A helical minibinder against a Streptomyces STAS domain

The surface this binder covers, on a STAS domain-containing protein from Streptomyces, is made of helices and neighbouring loops, with hydrophobic side chains set among polar and charged ones. The 72-residue binder lays its second and third helices across it. All structures and effects on binding described here come from computer prediction, with none measured at the bench.

Target sequence: MPPSRFSVRHQDRGTRVAITVVGDIDLTTAPLVRGALARCLPARTVDVDLTGVGFCDVSALNVFVAAAEAIGRTGAVLRLHRPPDSLVRVVRITGCALHLSSPRPAGEGRGEALPSPLAG

Starting binder: MKTLKELFKEALESKEKIKKKKTKRERNEVVVESLEELAEYLKKTGEKNAFEIFRKFIKLFEKILKEIKKEQ

Backbone model:
Amino acid sequence: MPPSRFSVRHQDRGTRVAITVVGDIDLTTAPLVRGALARCLPARTVDVDLTGVGFCDVSALNVFVAAAEAIGRTGAVLRLHRPPDSLVRVVRITGCALHLSSPRPAGEGRGEALPSPLAG
Amino acid sequence: MKTLKELFKEALESKEKIKKKKTKRERNEVVVESLEELAEYLKKTGEKNAFEIFRKFIKLFEKILKEIKKEQ
Repeated sequence: MPPSRFSVRHQDRGTRVAITVVGDIDLTTAPLVRGALARCLPARTVDVDLTGVGFCDVSALNVFVAAAEAIGRTGAVLRLHRPPDSLVRVVRITGCALHLSSPRPAGEGRGEALPSPLAG
Repeated sequence: MKTLKELFKEALESKEKIKKKKTKRERNEVVVESLEELAEYLKKTGEKNAFEIFRKFIKLFEKILKEIKKEQ
């Protein structure tokens, strides 16, 4: 069931909040991420782990940009850990004020495994 | 070189191009390519309101994706 493979976990660590997202962030799921980020106010540094996210569309970008603005107004920071390539491309080219850590190389995805080097 | 008004008009008209793609990944790639073109424009022209302009295009593309989803 596709909806059952999406999750957002919120872990309050005092002055920091950790959010872990698993699954695609698209029009259907982006509101759940938006809600989780809204609960991180006021004034806390928010770390979003995107390791389990294989795909983001523009709805994800809207969520993260809006959250970065809101969190930034309080003097805190939004950090995105291991974002997928589609998000990294837009952030790097546009200069969006999103802090990326350990971004994934192009082509790396969920459960990526390199094929064995078998000589043909 | 395209002007900002031309880029915005192309974004408004992109719904049919996006709709023709079969998967959400392919539809998003059209959006990303358009955002990359916008980003190059903003860099070359030194627009002071670059971030605000970028936000408007992102919101426009999200609206377009929502419209396409409602039609399916």

Substitutions are always in the binder. Each mutant is built from and compared with the reference, the best design up to that point.

1. Q: Would the binder bind better or worse after N28G and I58E? A: Far worse, the prediction says, and no reliable complex emerges. In the reference, N28 on helix 2 hydrogen-bonds to the backbone of target C56 and V58, while I58 on helix 3 rests against target V58 and L61. Glycine has no side chain to make those bonds, and glutamate brings charge to a greasy spot. Either could be responsible.

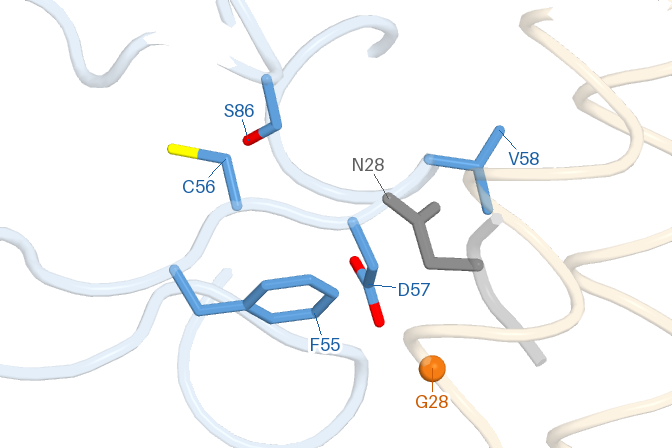
N28G near target F55, C56, D57 and V58, with the old side chain gray, the new one orange and target residues blue. Only one of the repeated predictions is pictured each time, with dashes for its possible hydrogen bonds; the discussion ignores those that don't recur across predictions.

2. Q: Do R25V and N28M disrupt association with the target? A: Yes, predicted association is severely disrupted, with no dependable placement of the binder. R25 on helix 2 lies against target F55 and hydrogen-bonds to the backbone of target G54. Valine and methionine are both nonpolar, so this helix plausibly loses its polar hold on the loop.

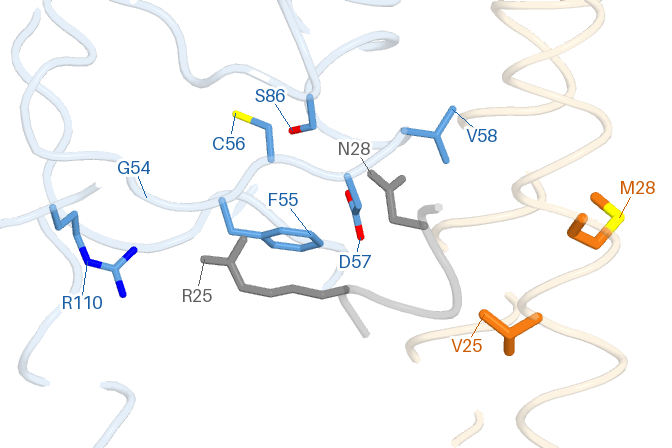
N28M and R25V, laid onto the earlier design's pose, near target G54, F55, C56 and V58.

3. Q: Do N28T and E36Y give better affinity than the reference has? A: No, computed affinity is poorer. T28 still touches target F55 but makes none of asparagine's backbone bonds, perhaps because it is too short. Further along helix 2, Y36 trades a salt bridge with target R89 for a hydrogen bond to its backbone and stays against target I93. Binder L35 also leaves target V90.

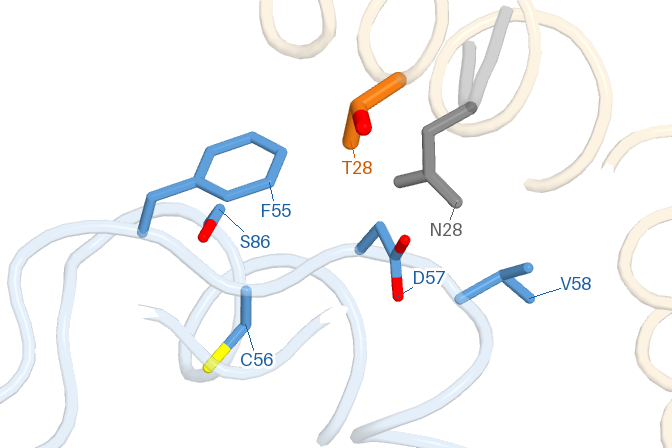
N28T beside target F55, C56, D57 and V58.

4. Q: What should E29L and E36M do to the strength of binding, if anything? A: Probably nothing, by the prediction, so the reference stays. Both glutamates give up salt bridges with target R89: L29 finds no lasting partner, and M36 leans on target R89 and I93. These bridges appear dispensable, which makes N28T the likelier cause of the previous setback.

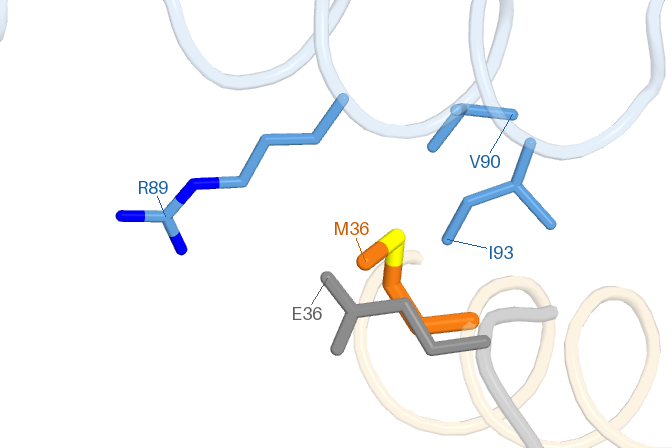
E36M beside target R89, V90 and I93.

5. Q: Would you expect I58L and K59L to help the binder engage the target? A: Yes, they are predicted to help, and both enter the reference. L58 keeps isoleucine's hydrophobic contact with target V58 and L61 and the backbone hydrogen bond to target N62. Position 59 only grazes target N62, before and after. The contacts do not explain the gain, though leucine's strong liking for helices may contribute.

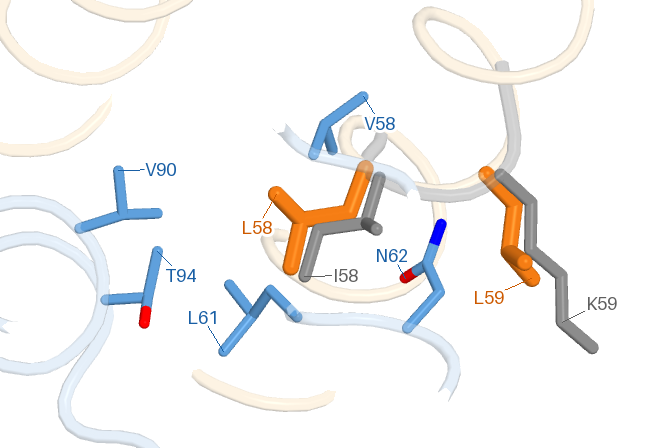
I58L and K59L near target V58, L61 and N62.

6. Q: Is binding better or worse after R55D and K66E? A: Much worse, as modelled. R55 on helix 3 lies along target V65 and forms a salt bridge with target E69, whereas the short D55 loses the bridge and hardly reaches V65. E66 touches target L27 just as lysine does. Both substitutions turn positive charge negative near acidic parts of the target, so repulsion is a reasonable suspect.

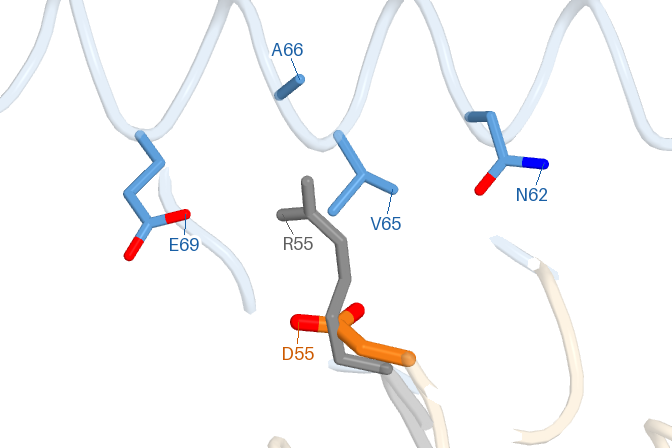
R55D near target V65 and E69.

7. Q: Do R25F and E29D disrupt the binder's association? A: Yes, heavily in the prediction, which settles on no trustworthy complex. Phenylalanine cannot supply R25's hydrogen bond to target G54, and aspartate has less reach toward target R89. Mutant 4 loses both that bond and the salt bridge without harm, so suspicion falls on some other property of arginine at 25, perhaps its charge or shape.

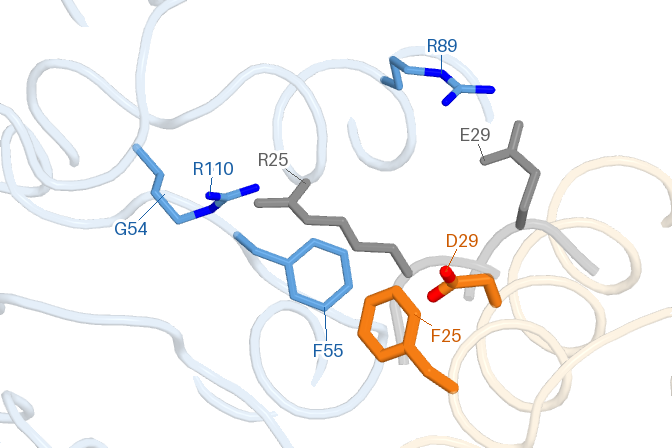
R25F and E29D, laid onto the earlier design's pose, near target G54, F55 and R89.

8. Q: Do E62K and L65Y improve on the reference's affinity? A: No, predicted affinity is poorer. On helix 3, E62 touches target S59 and hydrogen-bonds to target N62; lysine keeps only a contact with N62. The larger Y65 sits against target D57 and V58 instead of leucine's partner, target L27. Binder N28 also loses its bond to the target V58 backbone, so the tyrosine may be crowding that region.

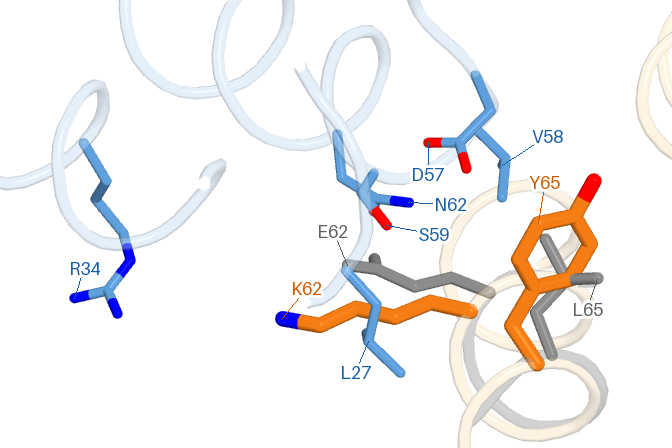
E62K and L65Y near target L27, D57, V58, S59 and N62.

9. Q: What would you expect E62G and L65S to do to binding strength? A: Probably weaken it, according to the model. Glycine gives up the hydrogen bond to target N62, and serine only brushes target L27. Helix 2 gains contacts, including binder L35 with target V90, but these evidently do not compensate. Glycine may also loosen helix 3.

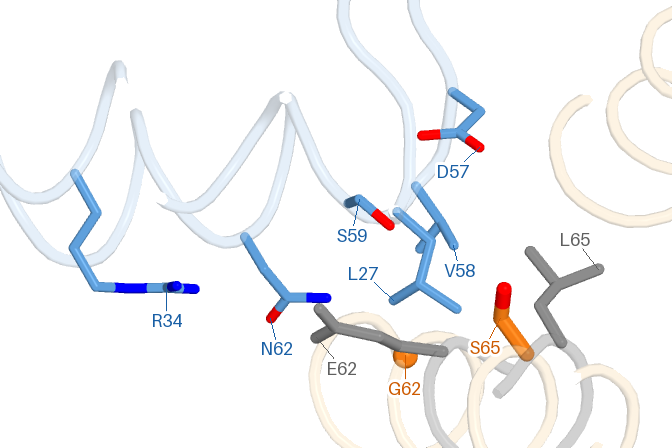
E62G and L65S near target L27, V58, S59 and N62.

10. Q: Should K24Y, E29H, A39F and R55V help engagement? A: No, they are expected to hinder it. Y24 on helix 2 hydrogen-bonds to target D57 but forfeits lysine's salt bridges with target D24 and D26. H29 and V55 lose the bridges to target R89 and E69, respectively. F39 covers target I93 and T94, which alanine scarcely reaches. The lost charge pairs at 24 and 55 plausibly outweigh that extra hydrophobic contact.

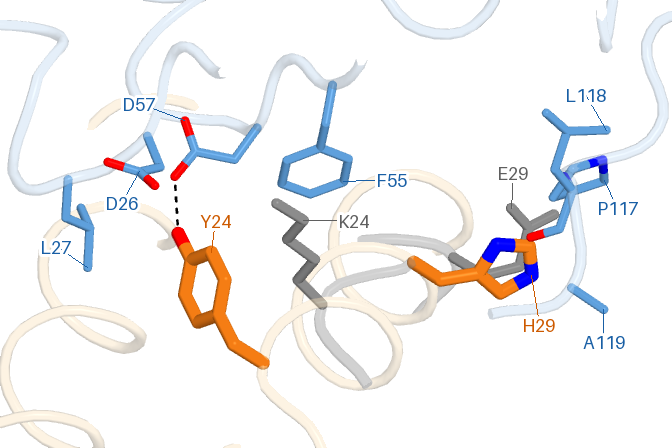
K24Y and E29H, with target D26, L27, F55 and D57.

11. Q: Would the binder bind better or worse with N28Q and A39S? A: Better, the model predicts, and both join the reference. Q28 does what asparagine does, lying against target F55 and D57 and hydrogen-bonding to the backbone of target V58. S39, like alanine, just skims target I93. The contacts leave the gain unexplained, although the longer amide might reach the loop more comfortably.

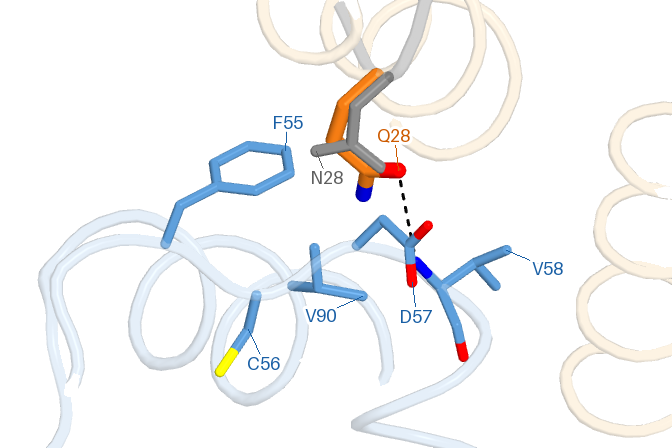
N28Q beside target F55, D57 and V58.

12. Q: Do Q28L, F54T, L58T and F61V disrupt association? A: Yes, predicted association suffers badly, and the binder finds no convincing position. Leucine removes the amide at 28. On helix 3, the reference's F54 meets target I93 and T94, L58 meets target V58 and L61, and F61 meets target V58. All three become smaller, beta-branched residues that suit a helix poorly. The blame cannot be divided.

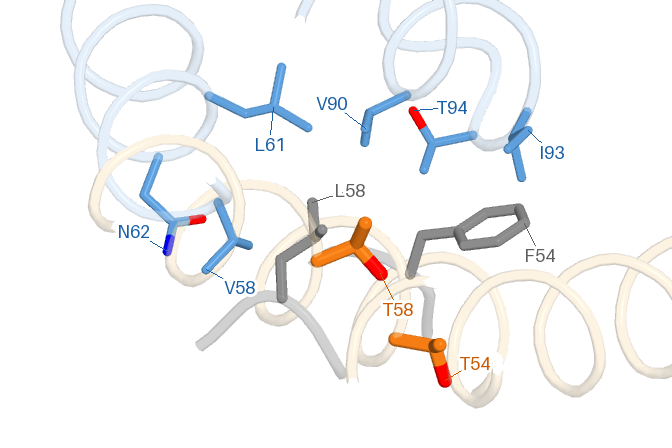
L58T and F54T, laid onto the earlier design's pose, near target V58, L61, I93 and T94.

13. Q: Do E62Q and L65E give better affinity than the reference? A: No, far poorer affinity is computed. Q62 keeps the hydrogen bond to target N62 but leaves target S59. E65 abandons target L27 for target V58, putting a carboxylate by a hydrophobic side chain and near the acidic target D57. Binder K24 also loses its bridge to target D26. L65E looks the harsher change, though it is not tested alone.

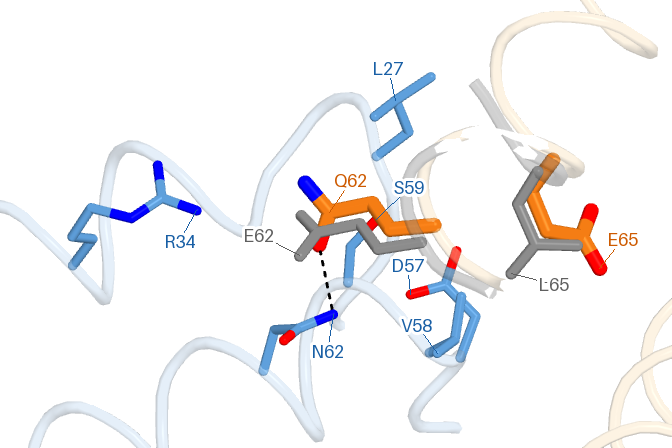
E62Q and L65E near target L27, D57, V58, S59 and N62.

14. Q: What should R27Q, S34H, F51E and F54S do to binding strength? A: Probably strengthen it, the prediction says, and all four pass into the reference. Positions 27 and 34 on helix 2 have no steady target partner either way. E51 gives up phenylalanine's contacts with target V65 and C96, and S54 keeps only a faint touch on target T94. Meanwhile, binder L35 reaches target T94, and binder S39 hydrogen-bonds to the backbone of target I93. Removing the bulky rings may let helix 2 settle closer.

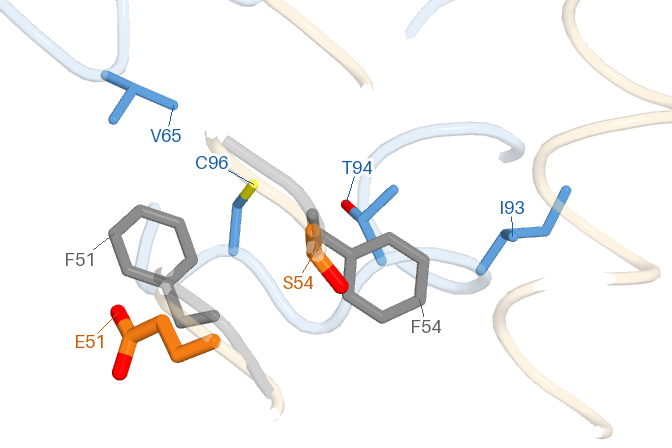
F54S and F51E near target V65, I93, T94 and C96.

15. Q: Would you expect Q28M, L59H, E62R and K69F to help engagement? A: No, they should hinder it greatly, as the model yields no credible complex. In the reference, Q28 hydrogen-bonds to target V58, E62 to target N62, and K69, late in helix 3, to target T28, while L59 hardly meets the target. The mutant removes the amide, reverses E62's charge and makes position 69 nonpolar, any of which could matter.

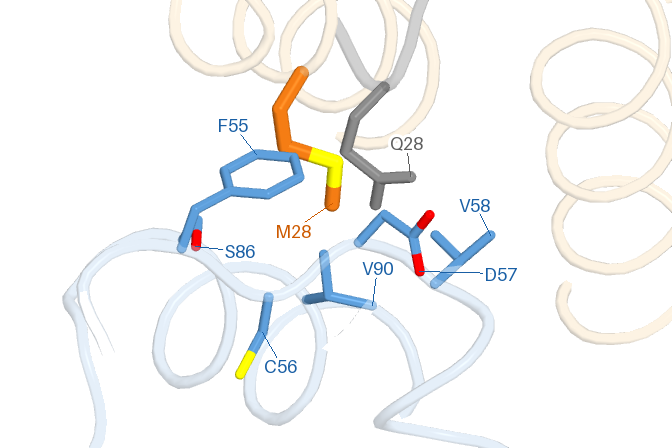
Q28M near target F55, C56, D57 and V58.

16. Q: Is binding better or worse after E36L and L58F? A: Neither, it is predicted to be similar, and the reference stands. L36 touches target I93 as glutamate does. F58 keeps target L61 and T94 and the backbone bond to target N62, while exchanging target V58 for C96. This hydrophobic site seems to have room for a ring without rewarding it.

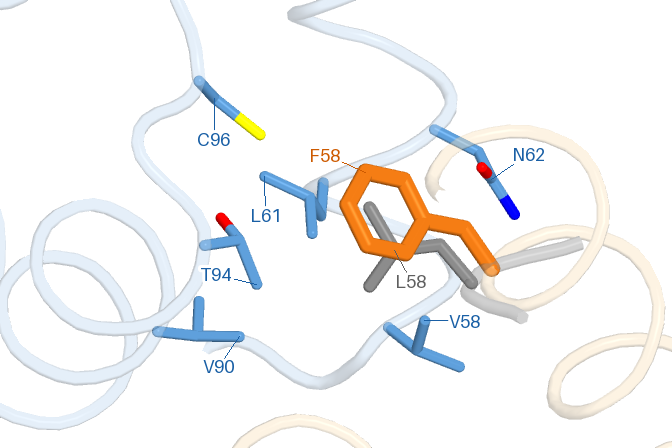
L58F among target V58, L61, N62, T94 and C96.

The best design overall is mutant 14, carrying R27Q, N28Q, S34H, A39S, F51E, F54S, I58L and K59L. Its interface is confidently modelled, and its predicted binding is far better than the starting binder's.

Final binder: MKTLKELFKEALESKEKIKKKKTKREQQEVVVEHLEELSEYLKKTGEKNAEEISRKFLLLFEKILKEIKKEQ

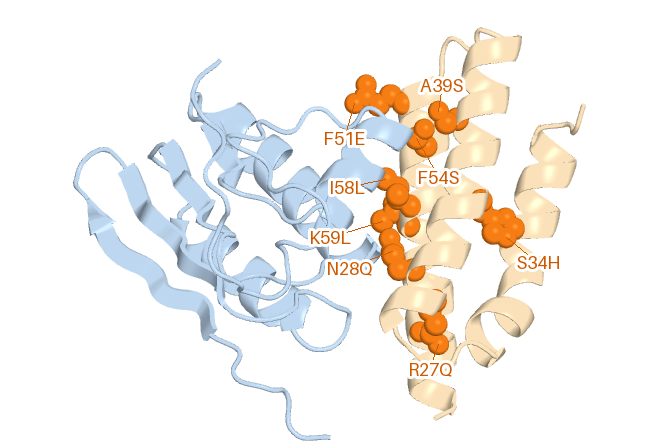
The whole final complex, with the target pale blue, the binder pale orange and side chains that differ from the start as orange spheres.

So what does this target want? Substitutions always come in groups, so each preference is an inference. On helix 2, the predictions favor an amide at binder position 28 to hydrogen-bond to the target backbone at V58, with R25 against target F55 and K24 paired with target D24 and D26. On helix 3, they favor a hydrophobic residue such as leucine at 58 by target L61, R55 opposite target E69, E62 at target N62, and L65 on target L27, where the binder's K66 and K69 also rest.

The salt bridges to target R89 seem optional, as do aromatic rings at binder positions 51 and 54; the best design covers target I93 and T94 mainly with L35, E36 and S39. The predictions argue against losing the amide at 28, putting hydrophobic residues at 25, or swapping out the pair at 62 and 65. They also discourage acidic residues at 55, 58 and 65, each of which appears only in a mutant with much weaker predicted binding.